The target was a bacterial transposase, with this sequence: MSIRYSQDFKDSLVKLHQEGRSLKSLAEEFGPSKDSIAIWVKQATPVMIQGRSKTFKDVKQLDKRLAILEEENEILSRIA

The starting antibody Fv, numbered sequentially along each chain, was: VH: EVQLVESGGGLVQPGGSLRLSCAASGFTFSDYGMSWVRQAPGKGLEWVSVILEYDIINYADSVKGRFTISRHNSKNTLYLQMNSLRAEDTAVYYCARRDDHIDVWGQGTTVTVSS VL: DIVMTQSPSFLSASVGDRVTITCRASQGIRKFSLAWYQQKPGKAPKLLIYAADKLQSGVPSRFSGSGSGTEFTLTISSLQPEDFATYYCQQNYDMLRLTFGQGTKLEIK

Computed backbone of the complex, before any changes:
Amino acid sequence: MSIRYSQDFKDSLVKLHQEGRSLKSLAEEFGPSKDSIAIWVKQATPVMIQGRSKTFKDVKQLDKRLAILEEENEILSRIA
Amino acid sequence: EVQLVESGGGLVQPGGSLRLSCAASGFTFSDYGMSWVRQAPGKGLEWVSVILEYDIINYADSVKGRFTISRHNSKNTLYLQMNSLRAEDTAVYYCARRDDHIDVWGQGTTVTVSS
Amino acid sequence: DIVMTQSPSFLSASVGDRVTITCRASQGIRKFSLAWYQQKPGKAPKLLIYAADKLQSGVPSRFSGSGSGTEFTLTISSLQPEDFATYYCQQNYDMLRLTFGQGTKLEIK
């Protein structure tokens, strides 16, 4: 029931949501609940207190992980 | 059937206020993000505001500070409070449901800002 | 903001023609972030194509979409009289700042 997810996986789902995927569609495709993904998105949302603009740390790492998730999603689609 | 029905449009003087409502039915309202999109007479579509299902909100720069989006999930209703209205706010205002994309639109309510 | 630029802005064509409308994004976006909408005069827009190339339920198969990166196209393979409308591309690659193309008005000769 309680599945541990790597930070890279969480970051990748957050990026997909930021790029327009709904929480509902991500939950259906990848498994984490809408509420879990919402928490991860909120944690990644820029905090504007003190004028800090972005939390895009490791954007290039997220790009690598997104490519991996797209490959994994292709494999899962063929099995289904 | 999934339906969105806007109301609250009308004629208002510059500097005035209106509150638009959008009644949603046929789906679990709290599961979806919602947007307002407007269209001035003879013009294209302009996104106005979004409220996501986890309460993240944003506005187009042209309305920021004057418009407030909100939702009441138990009433299945989306709102747009419009203050300090200007002539350029004259448009048809559409309520829009957002899944991956905007997949359901209301028929719109007309706001006219004129002396 | 991600600027979406459509071409042409206006198109006149005959029934039976193949019609192509292009949408160019000011930066690369994902295919799943691009949608096409059809709007007839006096009506609300209607979702036509989602995820750049997927047909919305109830949309005739003469409509198709393609593209990736910065350039996307909507194609009507055999234009029908009911296809008279304005077409908009739309991006949600920024989930908090949606933008539409300026629109392409399609008139039937």

Every structure and outcome here was predicted by a model, and none was tested experimentally.

Swapped into the starting design, VH Asp100 to Asn and VL Ser33 to Arg were predicted to impair binding. The aspartate had formed a salt bridge with target Arg21 and hydrogen bonds with target Ser22 and Ser25, while VL Ser33 had hydrogen-bonded to the backbone of target Glu19. The variant could not be placed reliably. Losing the charge may have mattered, but either substitution could have been responsible. The starting design remained the current lead.

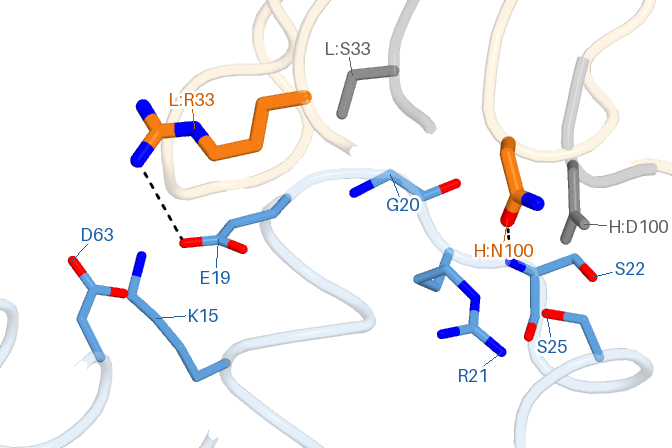
VH Asp100 to Asn and VL Ser33 to Arg, with old side chains gray, new ones orange, and target residues, including Glu19, Arg21, Ser22 and Ser25, blue. Only one of the repeated predictions is pictured each time, with dashes for its possible hydrogen bonds; the discussion ignores those that don't recur across predictions.

For VL Ser33 to Phe alone, the prediction was far worse. The serine's hydrogen bond to the target backbone required a hydroxyl, and with phenylalanine no dependable binding mode emerged. A bulky ring probably fitted poorly so near the target's main chain, and the serine stayed.

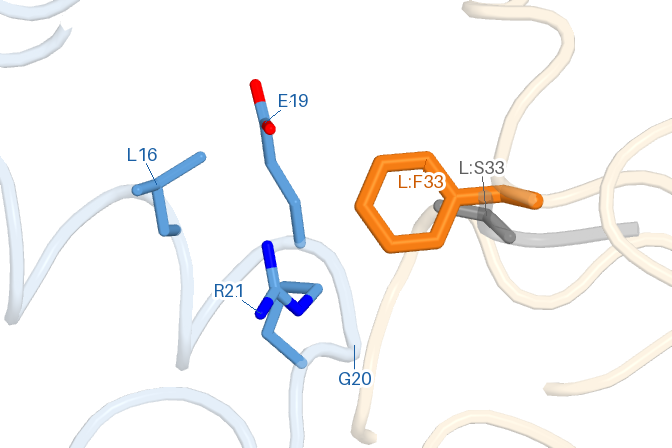
VL Ser33 to Phe, with target Leu16, Glu19, Gly20 and Arg21.

Next came VH Ile56 to Trp, and predicted binding improved. Isoleucine had made no consistent contact, whereas tryptophan lay against target Val41, Lys42, Thr45 and Ile49. The binder shifted, and VL Asn92 lost its packing against target Gly20, but the broad indole apparently compensated by covering surface that isoleucine could not. This variant became the current lead.

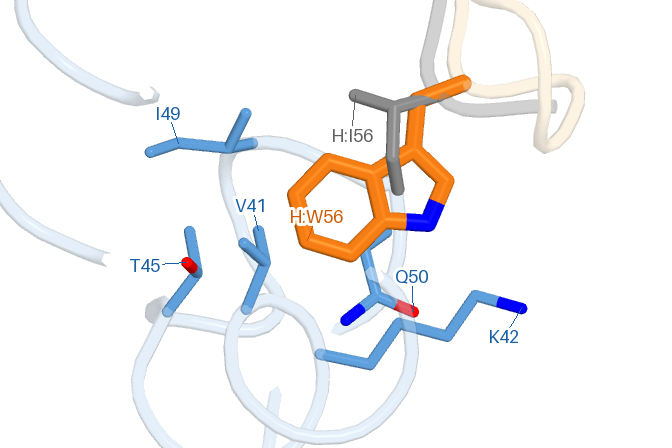
VH Ile56 to Trp, with target Val41, Lys42, Thr45 and Ile49.

Judged against the current lead, the variant with VH Tyr32 to Glu and VH Arg98 to Tyr had a far looser modelled hold. The original tyrosine had rested against target Lys24, and the arginine had only grazed target Gly20. The new complex was too uncertain to show which loss mattered, and both substitutions were dropped.

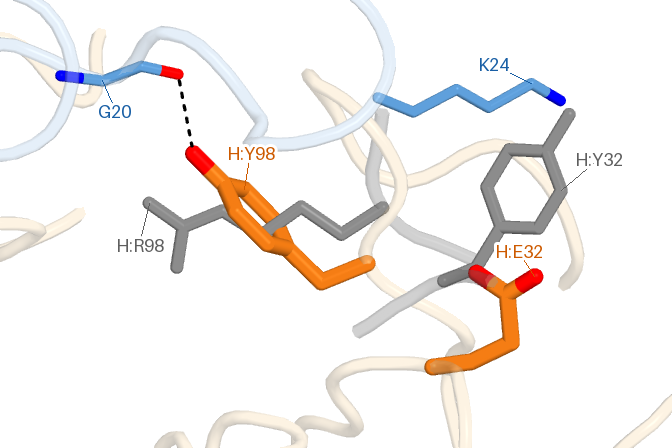
VH Tyr32 to Glu and VH Arg98 to Tyr, with target Gly20 and Lys24.

When the binder carried VH Leu52 to Gly and VL Phe32 to Leu, its expected affinity fell sharply. VH Leu52 had merely brushed target His17, but the phenylalanine had nestled against target Leu16, Glu19 and Arg21. No trustworthy arrangement was found. Losing the ring may have cost packing, or glycine may have loosened its loop. Neither was kept.

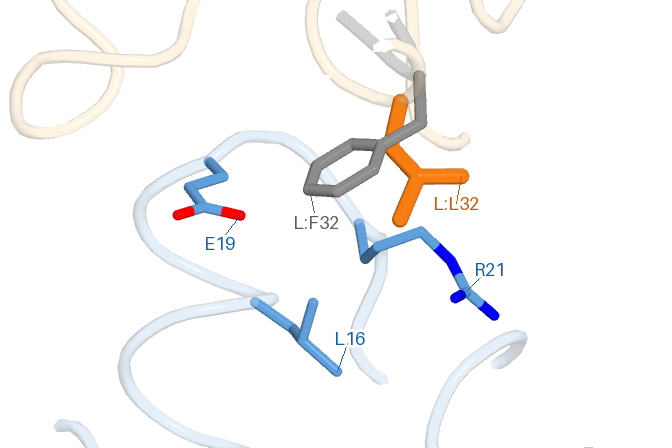
VL Phe32 to Leu, with target Leu16, Glu19 and Arg21.

Introduced into the current lead, VH Trp56 to Ile and VL Phe32 to Tyr weakened predicted binding. Tyrosine preserved the phenylalanine's packing and added a hydrogen bond to target Glu19, while isoleucine retained only target Thr45 from the tryptophan's patch. Given the earlier gain from tryptophan alone, its removal was the likelier cause. The current lead stood.

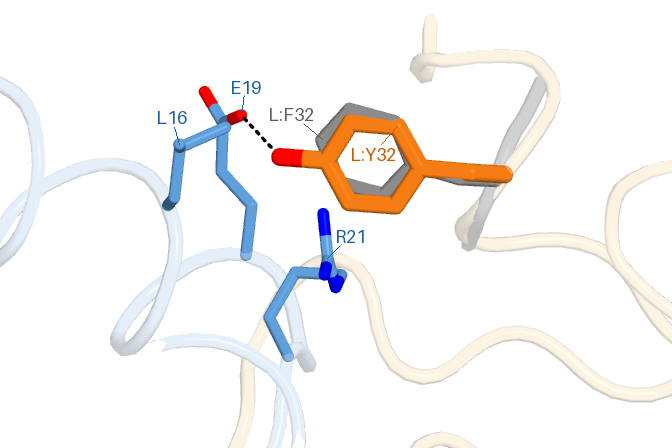
VL Phe32 to Tyr, with target Leu16, Glu19 and Arg21, the old binder laid onto the new pose.

For VH Ile57 to Asp with VL Arg30 to Lys, the computed verdict was better. Neither residue at VH position 57 engaged the target steadily. Lysine kept the arginine's packing and salt bridge with target Glu19, although it sat near the like charge of target Lys15. The contacts did not explain the gain, but both substitutions entered the current lead.

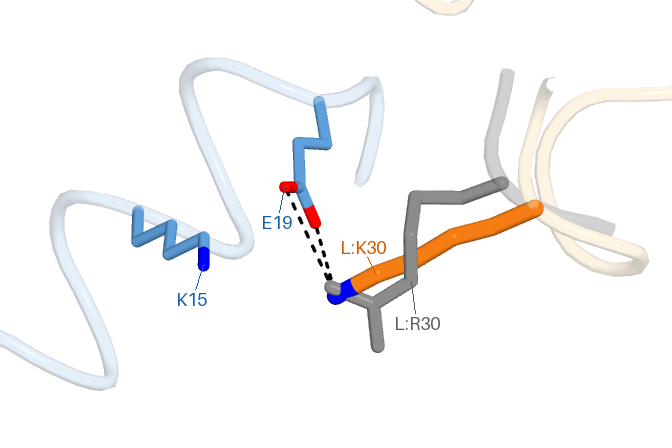
VL Arg30 to Lys, with target Lys15 and Glu19.

The next variant combined VH Leu52 to Lys with VH Arg98 to Gln, and predicted binding worsened. Lysine skimmed target His17 as leucine had, while glutamine lost the arginine's faint contact with target Gly20. The binder moved, gaining contacts that included VL Leu96 with target His17 and Gln18, but losing packing by VH Tyr32, VH Trp56 and VL Met95. That trade seemed unfavorable, and the pair was discarded.

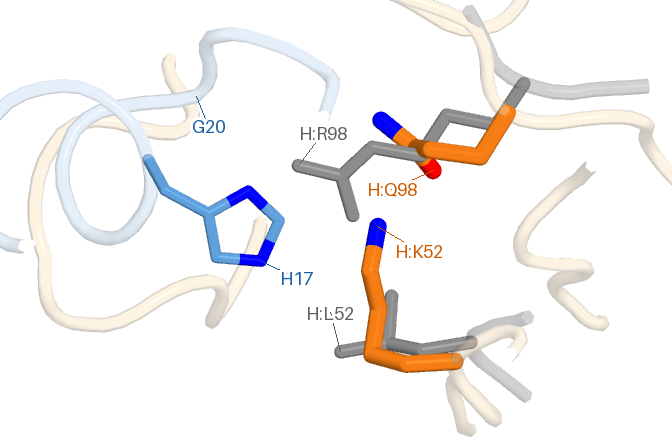
VH Leu52 to Lys and VH Arg98 to Gln, with target His17 and Gly20.

Compared with the current lead, the variant with VH Asp99 to Thr and VH Asp100 to Thr had a much weaker predicted grip. Both aspartates had hydrogen-bonded to target Ser22, and the second had paired with target Arg21. The model could not settle on a complex. Threonine's neutral hydroxyl was presumably a poor substitute for a carboxylate here, and both aspartates stayed.

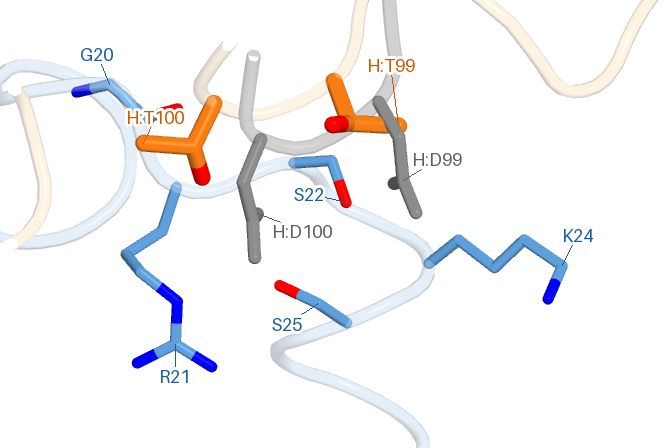
VH Asp99 to Thr and VH Asp100 to Thr, laid onto the earlier pose, with target Arg21, Ser22, Lys24 and Ser25.

With VH Asp100 to Leu alone, the binder's expected affinity dropped steeply. Although the new contacts could not be established, leucine could supply neither the salt bridge to target Arg21 nor the side-chain hydrogen bonds to target Ser22 and Ser25. This discarded variant suggested that the aspartate mattered by itself.

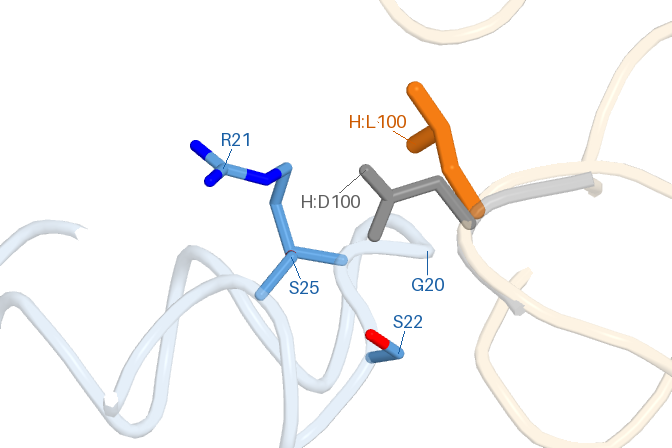
VH Asp100 to Leu, laid onto the earlier pose, with target Gly20, Arg21, Ser22 and Ser25.

Placed in the current lead, VH Asp100 to Glu and VL Asp94 to Ser severely impaired modelled binding. Glutamate kept the salt bridge and hydrogen bonds, and serine, like its predecessor, hardly reached target Gln18. However, the binder shifted, separating VH Tyr32 from target Lys24 and breaking the bond from VH Asp99 to target Ser22. Glutamate's extra length may have displaced its neighbors, though the VL substitution could also have contributed. Neither was retained.

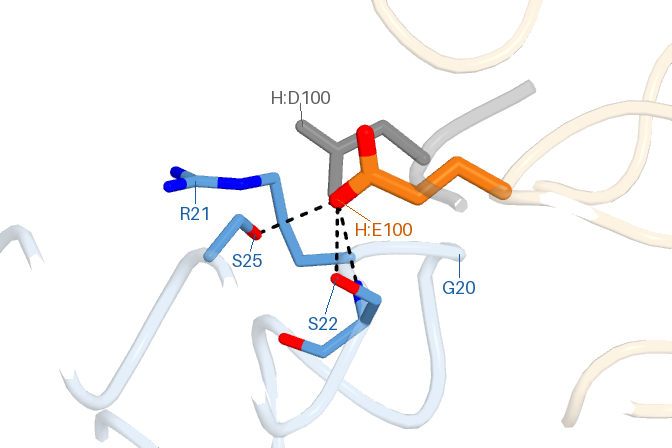
VH Asp100 to Glu, with target Gly20, Arg21, Ser22 and Ser25.

For VL Asn92 to Asp with VL Tyr93 to Lys, the model's call was far worse. VL position 92 remained marginal, but lysine lost the tyrosine's packing against target Glu19 and formed no lasting salt bridge in return. The binder repositioned, gaining some contacts while losing the VL Ser33 hydrogen bond and part of the VH Trp56 patch. The current lead was unchanged.

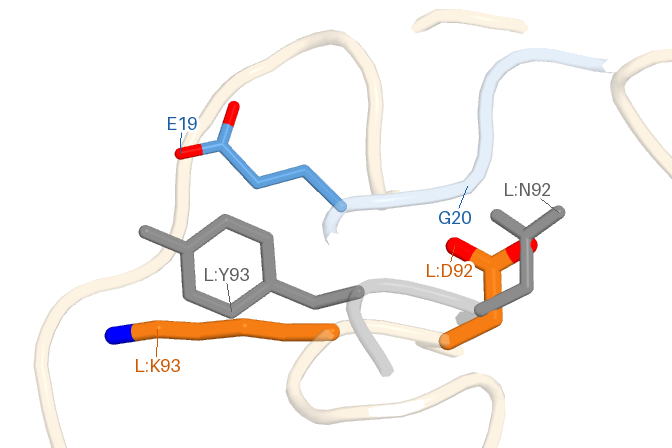
VL Asn92 to Asp and VL Tyr93 to Lys, with target Glu19 and Gly20.

Then came VH Glu53 to Phe, and predicted binding worsened greatly. Glutamate had leaned on target Leu23, and the ring reached target Lys34 and Ala38 as well. Yet the binder moved, costing VH Asp100 a hydrogen bond to target Ser22, and VL Ser33 and VL Tyr93 their contacts with target Glu19. Extra local packing apparently came at the expense of the wider fit, and glutamate stayed.

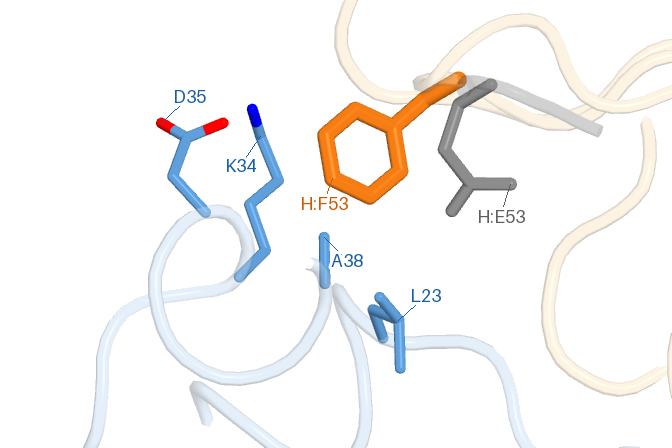
VH Glu53 to Phe, with target Leu23, Lys34, Asp35 and Ala38.

Set against the current lead, the variant with VL Asn92 to Thr and VL Met95 to Phe had a firmer computed hold. Threonine remained at the fringe of target Glu19 and Gly20. Phenylalanine kept methionine's packing against target His17 and Gln18 and its backbone hydrogen bond with the latter. Elsewhere, VH Tyr54 gained packing against target Ala38 and Val41, suggesting better seating overall. Neither substitution could be credited alone, and both joined the current lead.

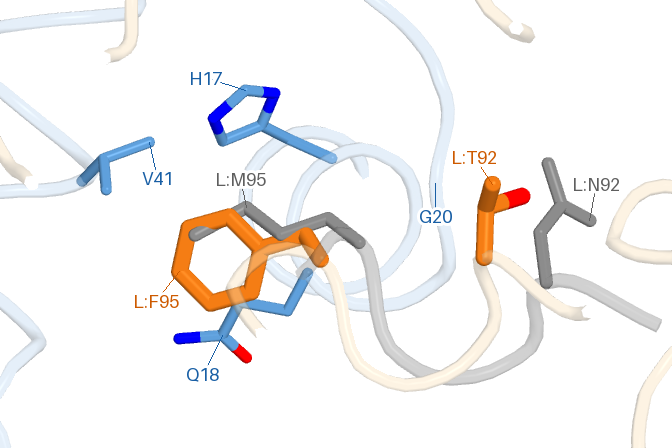
VL Asn92 to Thr and VL Met95 to Phe, with target His17, Gln18, Gly20 and Val41.

When the binder carried VH Tyr54 to Leu and VH Asp55 to Ser, its predicted affinity fell a long way. The tyrosine had hydrogen-bonded to target His17 and packed against it and target Leu23, Ala38, Val41 and Lys42, whereas the aspartate had no stable partner on the target. The variant's placement was uncertain, but losing the tyrosine seemed the likelier cause. The pair was dropped.

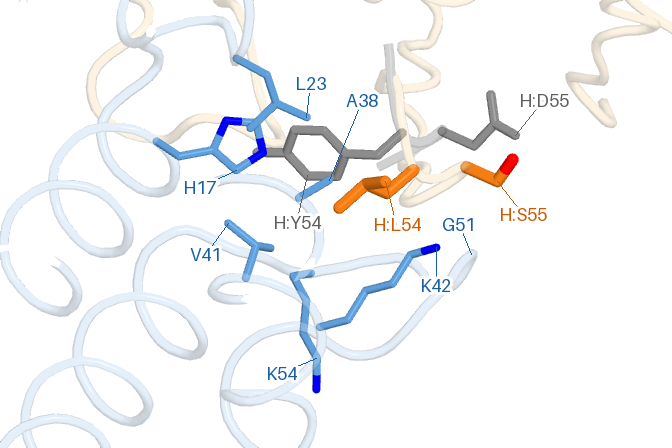
VH Tyr54 to Leu and VH Asp55 to Ser, with target His17, Leu23, Ala38, Val41 and Lys42.

The best design therefore carried VH Ile56 to Trp, VH Ile57 to Asp, VL Arg30 to Lys, VL Asn92 to Thr and VL Met95 to Phe. It was predicted to bind far better than the start, with moderate confidence in its interface. Its sequence was: VH: EVQLVESGGGLVQPGGSLRLSCAASGFTFSDYGMSWVRQAPGKGLEWVSVILEYDWDNYADSVKGRFTISRHNSKNTLYLQMNSLRAEDTAVYYCARRDDHIDVWGQGTTVTVSS VL: DIVMTQSPSFLSASVGDRVTITCRASQGIKKFSLAWYQQKPGKAPKLLIYAADKLQSGVPSRFSGSGSGTEFTLTISSLQPEDFATYYCQQTYDFLRLTFGQGTKLEIK

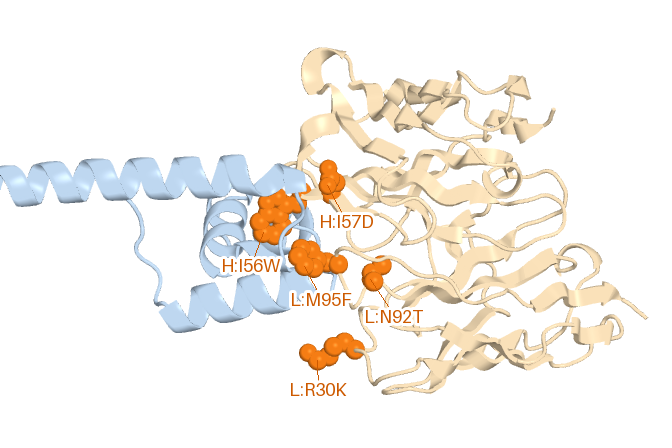
The final complex, with the target pale blue, the binder pale orange and the substituted side chains as orange spheres.

Overall, the predictions favored a short acidic side chain at VH position 100, facing target Arg21, Ser22 and Ser25, with VH Asp99 alongside. They favored large aromatics, VH Tyr54 and VH Trp56, against the helical surface around target Val41 and Lys42. Around target Glu19, the preferred designs kept a positive charge at VL position 30, rings at VL positions 32 and 93, and the small, polar VL Ser33, while a hydrophobic residue at VL position 95 covered target His17 and Gln18. The predictions argued against removing the charge at VH position 100, and possibly against lengthening that side chain. They also disfavored phenylalanine at VL position 33, and at VH position 53, where added packing came with lost hydrogen bonds elsewhere.